Shaping a minibinder for a Pyrinomonas peptidase M48 protein

The target is a peptidase M48 domain-containing protein from Pyrinomonas.

Target sequence: MSLAERAIEEFGTRDVHEMARRAGVRIVFERWPLVSVGECETGLIRVNQTALERASEDAGWFSREGLERLIIAHELGHLLAAKWVEGEDHSEALVHDFVRELLDLPFAPTECERLWKR

Starting binder sequence: SEEFLRPGDLSPEERAIYRKLVGEMRPRMDAFLAELEAEAEEEAEEEEEGGPAAAAELAELREEILEFIYLIFYMGMLRILRILAEQRRRNQ

Folding the sequences together gives this model.
């Protein structure tokens, strides 16, 4: 059972806002220097409003709502991995697979690295 | 029937359109990355004096920026694949 399958079964939803709510995780939108898009700690996801605004300035390519979903899914992946995956280490690859599966996307975010660097 | 096409499953015509759209997106991503890197450099200088401490902070911020750029680029690619899926449906 994947992390995403477990989360969907446990919380009964694929909606990232509802999943966060049912997991006892608050989502807050705050402004800080545009050096990260989101952060998390136990019970809290912080989304960088500045990042959403900067991305949406190029609305022909980037959706504010789409980026918001990706950020929240990404931070949920970290929080749930920390809670349910035994051991001290979970990778970004695990979290990106969570994002792909939860949002039903055709490939994981980490697959973009090769395309971007070349 | 599918919301997104897969990059490996594009017809020659679809692949040409994909490459054109990615080529249009890349300069916008490069400009956005340059803007983010400039902001990170300013942030590192404000928190640290110059020298090794500022350079280490900047390197740390750049790794976070790359994760950000991957998410945004990913979203752009998903939009392109959705557009192509819609075109395929109309052509059927």

Every structure and binding outcome here is a computed prediction, and nothing has been measured.

Would F4I be expected to mature the binder's affinity? No, predicted affinity drops, and the starting design stays. In the binder's opening loop, Phe4 lies against the target's Leu105 and Pro106. Isoleucine keeps only the proline contact, which suggests that the ring's reach helps cover this nonpolar patch.

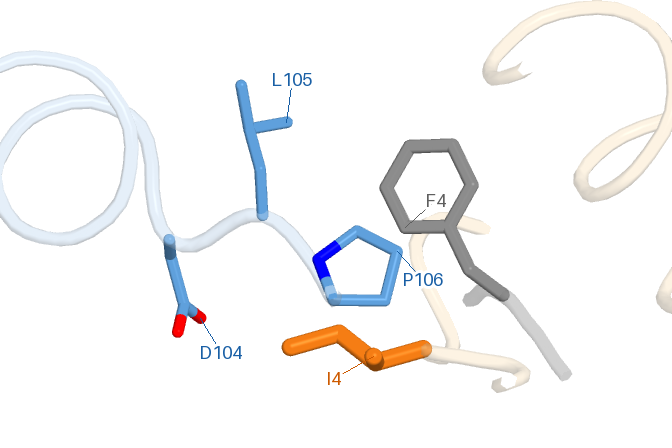
F4I beside target Asp104, Leu105 and Pro106, with the old side chain gray, the new one orange and target residues blue. Here and below, any dashes link polar atoms that lie close in one sampled model; the text follows the consensus of the predictions, so the two can differ.

What does M29A do to binding? Predicted binding strengthens, making this the best design so far. Met29, in the binder's first helix, touches the target's Phe62 and Trp116, while alanine touches only Phe62. Binder Arg28, Leu36 and Glu39 gain contacts, so removing bulk may let the helix settle more comfortably.

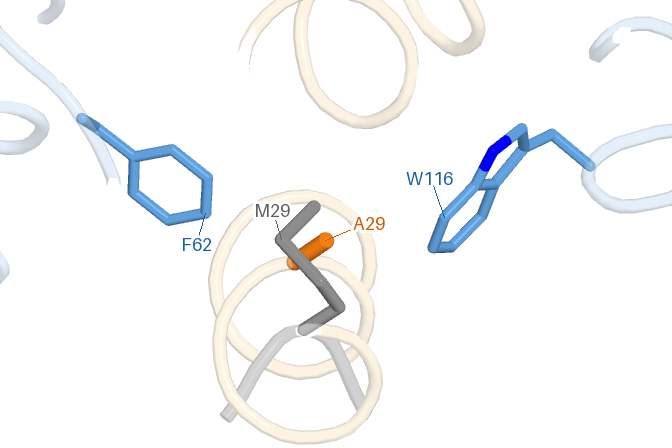
M29A with target Phe62 and Trp116.

With Ala29 in place, is I69A positive, negative or null for affinity? Positive, the model suggests, and it is carried forward too. Ile69, in the binder's second helix, rests on the target's Trp116, whereas alanine has no lasting target contact. Binder Met77 now reaches target Cys112, and binder Arg79 hydrogen-bonds to the backbone of target Ala59. Relief of crowding near the tryptophan is a plausible explanation.

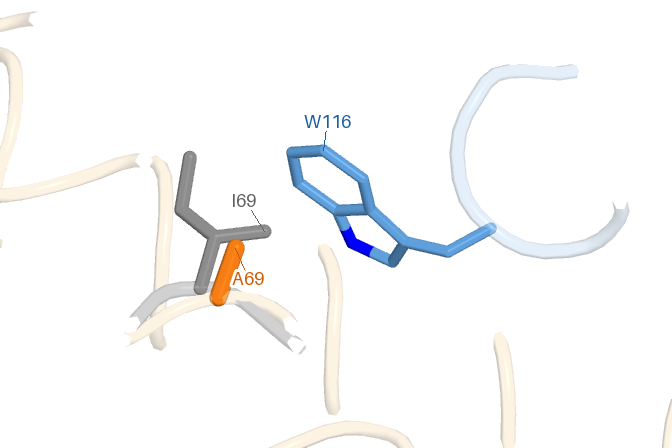
I69A with target Trp116.

Does L36I improve the fit to the target? No, predicted binding is about the same, so Leu36 stays. This first-helix leucine meets the target's loop at Leu34, and isoleucine adds Val35. Either nonpolar shape seems to serve.

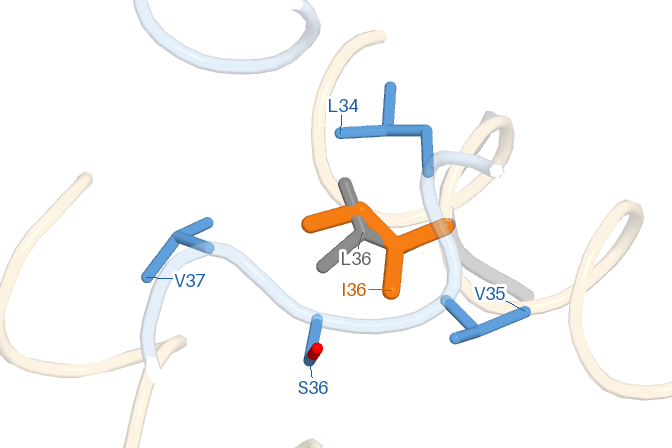
L36I with target Leu34, Val35, Ser36 and Val37.

Is the M25I design a weaker or stronger partner? Much weaker in the prediction, so Met25 is retained. From the first helix, methionine lies against the target's Trp61. Isoleucine touches Phe62 as well, but binder Phe32 loses its contacts with target Ala55 and Phe62. A stiff side chain that branches near the backbone may disturb packing that flexible methionine accommodates.

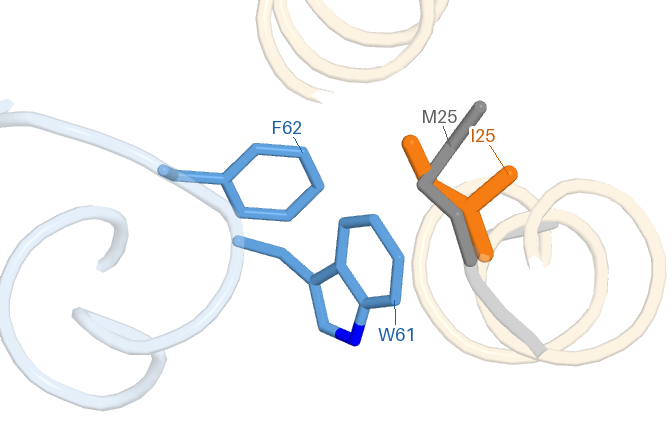
M25I with target Trp61 and Phe62.

Would L33I count as an affinity-maturing substitution? Yes, predicted affinity rises, and Ile33 joins Ala29 and Ala69 in the best design so far. Neither side chain at this first-helix position touches the target consistently. Target Cys112 trades its contact with binder Met77 for one with binder Tyr74, but the contacts do not clearly explain the gain.

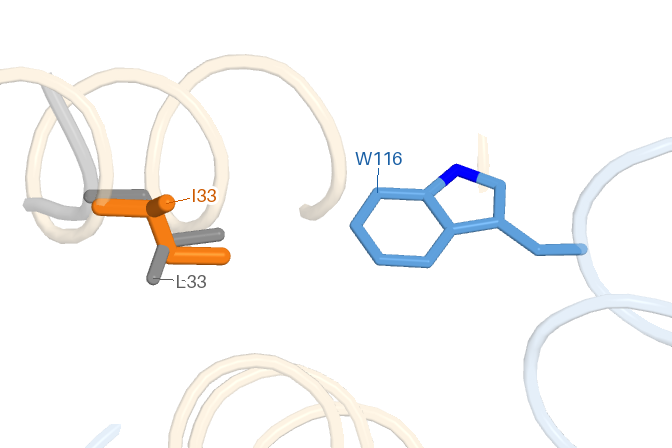
L33I with target Trp116.

What consequence does F73V have for binding? Modelled binding becomes far weaker, and the substitution is dropped. Phe73, in the second helix, spans Cys112 and Trp116 on a target helix. Valine reaches only the tryptophan and is probably too short to replace the ring's broad nonpolar face.

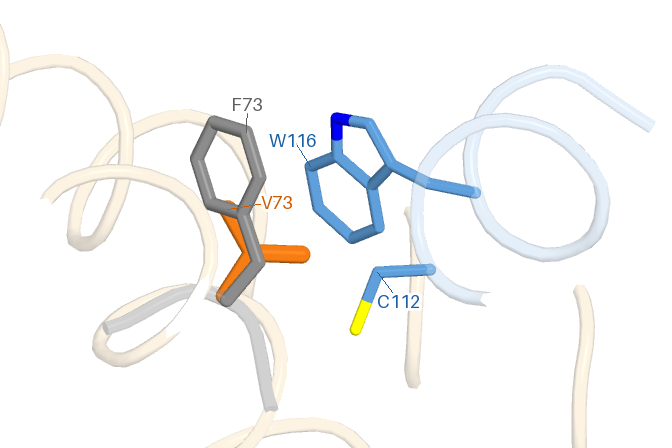
F73V with target Cys112 and Trp116.

How does G76N rate for affinity: positive, negative or null? Strongly negative, by prediction, so Gly76 remains. This second-helix glycine only grazes the target's Trp61 and Phe62. Asparagine presses on Trp61, while binder Leu21 and Glu24 lose that ring and binder Arg28 loses its packing against target Asp58. The added side chain seems to take up room the target's loop needs.

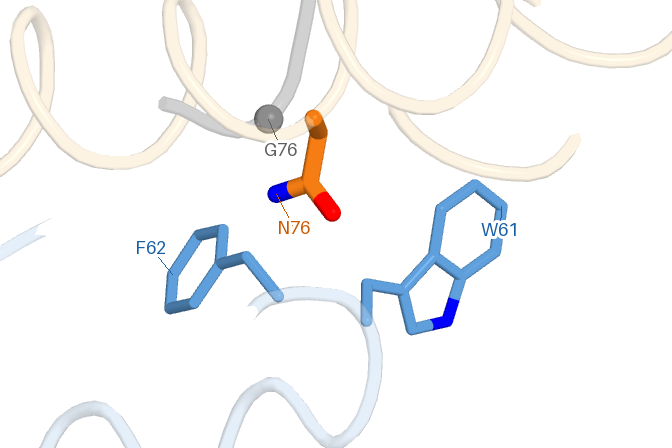
G76N with target Trp61 and Phe62.

Does G76V, at the same position, improve complementarity? No, computed binding worsens sharply, and glycine stays. Valine contacts target Phe62 and Trp116, but binder Phe32 loses target Leu34 and Leu67, and binder Ile80 loses target Trp61. Since polar and nonpolar replacements both fare badly, lack of space is the likely cause.

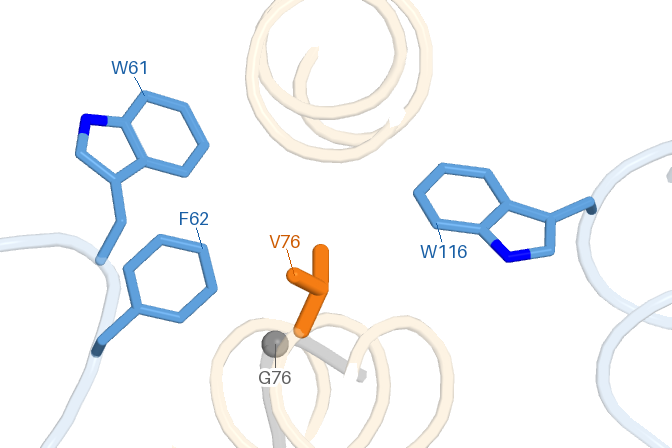
G76V with target Trp61, Phe62 and Trp116.

Does Y74L make the binder a stronger or weaker partner? Apparently neither, as the prediction hardly moves, and Tyr74 is kept. This second-helix tyrosine sits among the target's Leu70, Leu105, Phe107, Ala108, Pro109 and Cys112, hydrogen-bonding to the Phe107 backbone. Leucine gives up that bond and the Ala108 and Pro109 contacts. Nonpolar filling may matter more here than the hydroxyl, though new contacts elsewhere could be compensating.

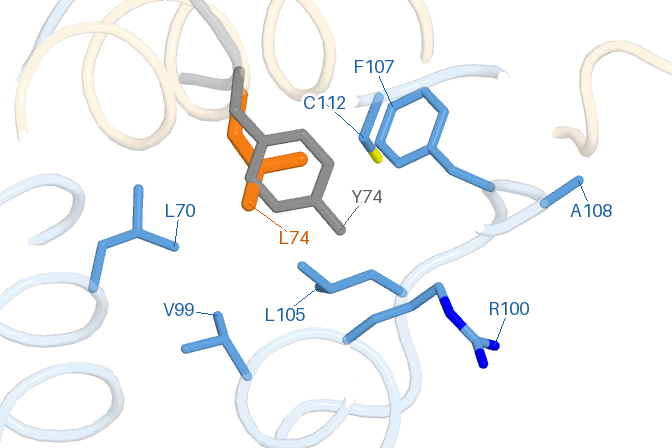
Y74L with target Leu70, Val99, Arg100, Leu105, Phe107, Ala108 and Cys112.

Would F32L mature affinity? No, predicted affinity falls steeply, so the best design so far stands. In that design, Phe32 reaches from the first helix to the target's Leu34, Arg54, Ala55, Phe62 and Leu67. Leucine retains only Arg54. Being nonpolar is apparently not enough without the ring's size and shape.

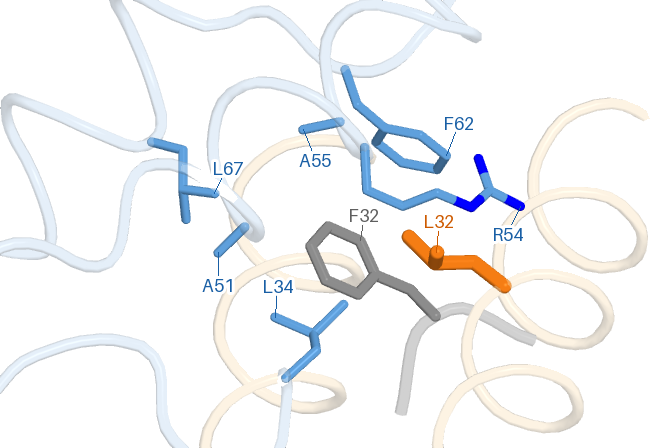
F32L with target Leu34, Ala51, Arg54, Ala55, Phe62 and Leu67.

What happens to binding with F32T? It is predicted to be far weaker, and Phe32 stays. Small, polar threonine just brushes target Arg54 and misses the ring's other partners. Binder Glu39 gains a salt bridge to Arg54, which does not make up the difference. Both replacements point to a pocket that needs filling.

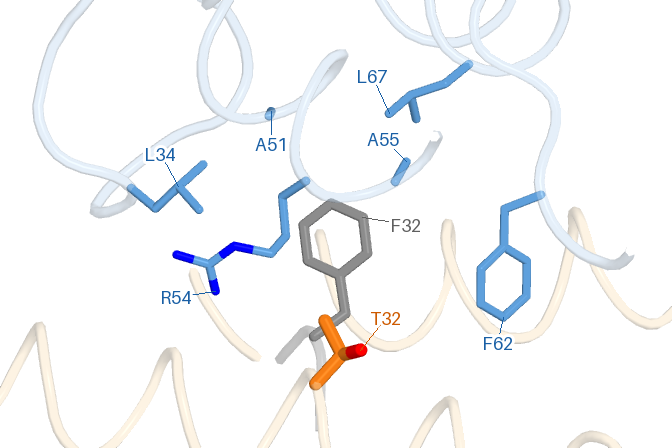
F32T with target Leu34, Ala51, Arg54, Ala55, Phe62 and Leu67.

Is R6A a plus, a minus or neutral for affinity? Most likely neutral, according to the model, and it is not adopted. In the opening loop, Arg6 leans on the target's Pro106 and hydrogen-bonds to its backbone, while alanine scarcely reaches it. That bond may be worth little, or new hydrogen bonds from binder Glu67 to target His74 and His78 may offset its loss.

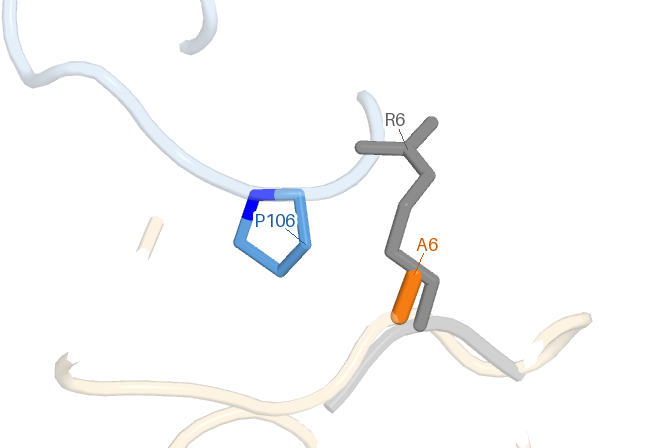
R6A with target Pro106.

Does L71P give a better-matched interface? No, predicted binding worsens, so Leu71 is retained. The leucine contacts the target's His74 and Pro109, whereas proline only skims target Leu67 and Leu70. Proline also lacks a backbone hydrogen-bond donor and may strain the binder's second helix.

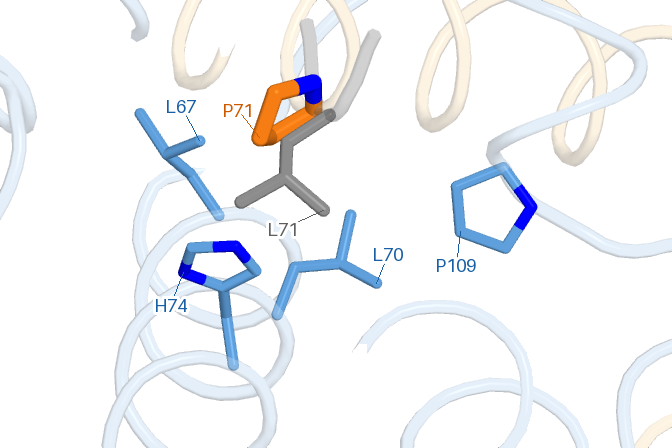
L71P with target Leu67, Leu70, His74 and Pro109.

Is the Y18L design a weaker or stronger partner for the target? The prediction shows no real difference, and Tyr18 stays. This first-helix tyrosine has only a glancing contact with target Leu115, and leucine has no steady contact at all. There seems to be little to lose here.

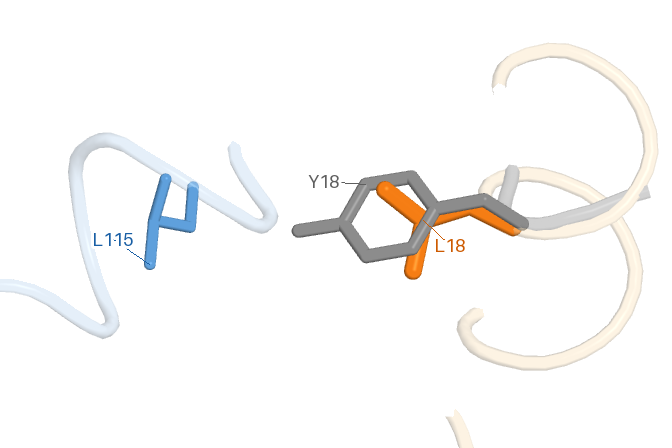
Y18L with target Leu115.

Would M75F be considered affinity-maturing? No, it greatly erodes predicted affinity and is set aside. Met75, in the second helix, nestles against the target's Phe62, Leu67 and Leu70. Phenylalanine keeps these and adds Ser63 and Gly66, while binder Glu24 loses target Trp61. Despite the wider contact, the rigid ring is probably a poor fit for this recess.

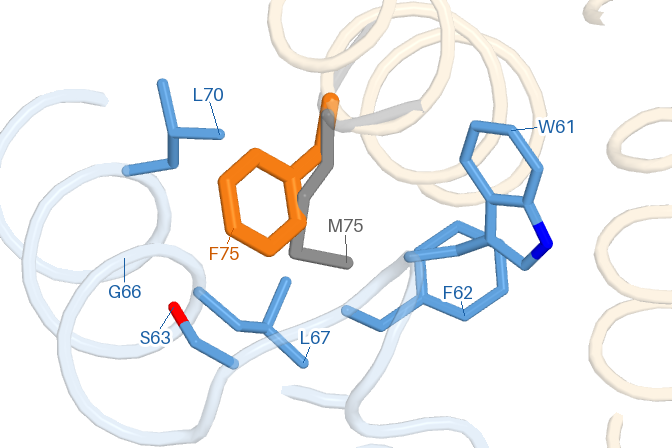
M75F with target Trp61, Phe62, Ser63, Gly66, Leu67 and Leu70.

What effect does A29V have on binding? Computed binding weakens, so Ala29 remains. Alanine now only brushes target Phe62, whereas valine presses on both Phe62 and Trp116, as the original methionine did. Both larger residues rank below alanine, which supports the idea that space is tight.

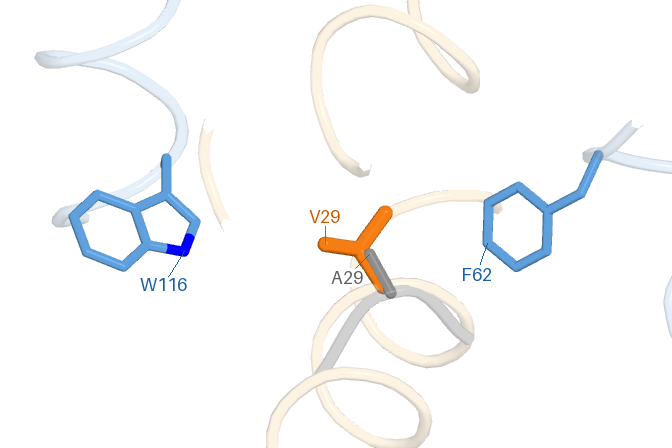
A29V with target Phe62 and Trp116.

Should A40I be rated positive, negative or null? Null for predicted affinity, and Ala40 is kept. In the first helix, isoleucine turns alanine's faint touch on target Val35 into a fuller contact. Extra nonpolar surface against this loop seems to add little.

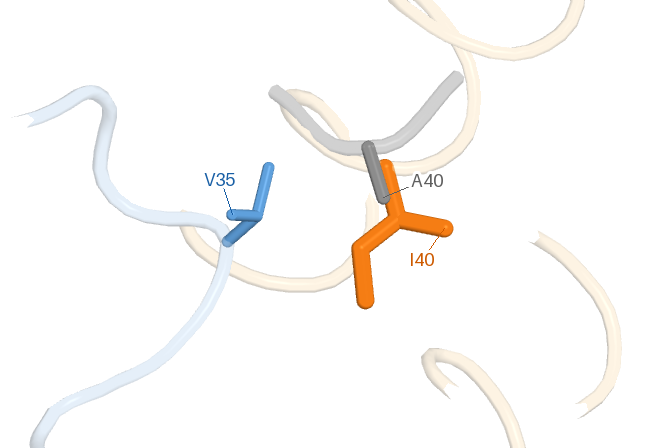
A40I with target Val35.

Does E43L improve complementarity with the target? No, modelled binding is essentially unchanged, so Glu43 stays. This first-helix glutamate lies against target Val35, and leucine makes no lasting contact, suggesting that the position contributes little.

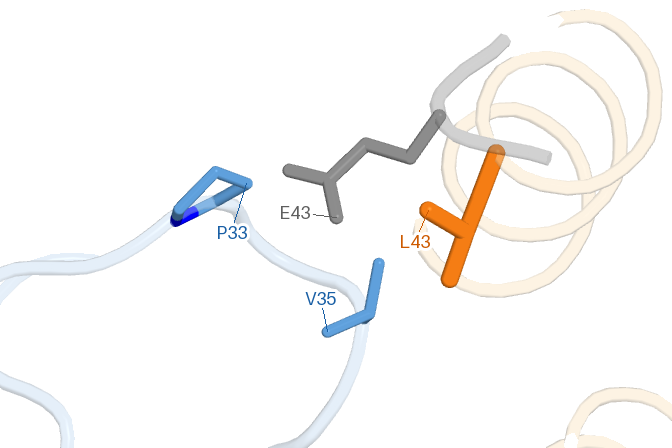
E43L with target Pro33 and Val35.

The best design overall carries M29A, I69A and L33I. It is predicted to bind far better than the starting design, and its interface is modelled with confidence.

Final binder sequence: SEEFLRPGDLSPEERAIYRKLVGEMRPRADAFIAELEAEAEEEAEEEEEGGPAAAAELAELREEILEFAYLIFYMGMLRILRILAEQRRRNQ

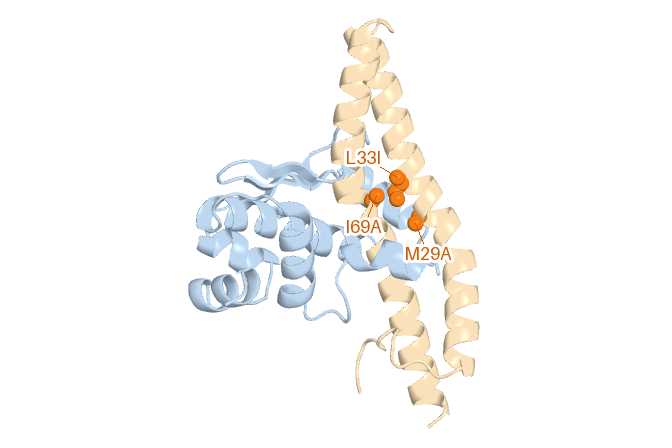
The final complex, with the target pale blue, the binder pale orange and side chains that differ from the start as orange spheres.

For this target, the predictions favor well-fitted nonpolar side chains at a few binder positions. Phenylalanine suits position 32, in the pocket around target Phe62 and Leu67, position 73, across target Cys112 and Trp116, and position 4, on target Leu105 and Pro106. Flexible methionine suits position 25, against target Trp61, and position 75, against target Phe62, Leu67 and Leu70. Leucine is preferred to proline at 71, and either tyrosine or leucine serves at 74.

The predictions also favor leaving room near the target's Trp61, Phe62 and Trp116, with glycine at binder position 76 and alanine at 29 and 69. Isoleucine at 33 helps without a steady contact, and positions 6, 18, 36, 40 and 43 tolerate the substitutions tried. They argue against shrinking the anchoring rings, replacing the two methionines with stiffer side chains, putting proline into the second helix, or adding bulk to tight spots for the sake of more contacts.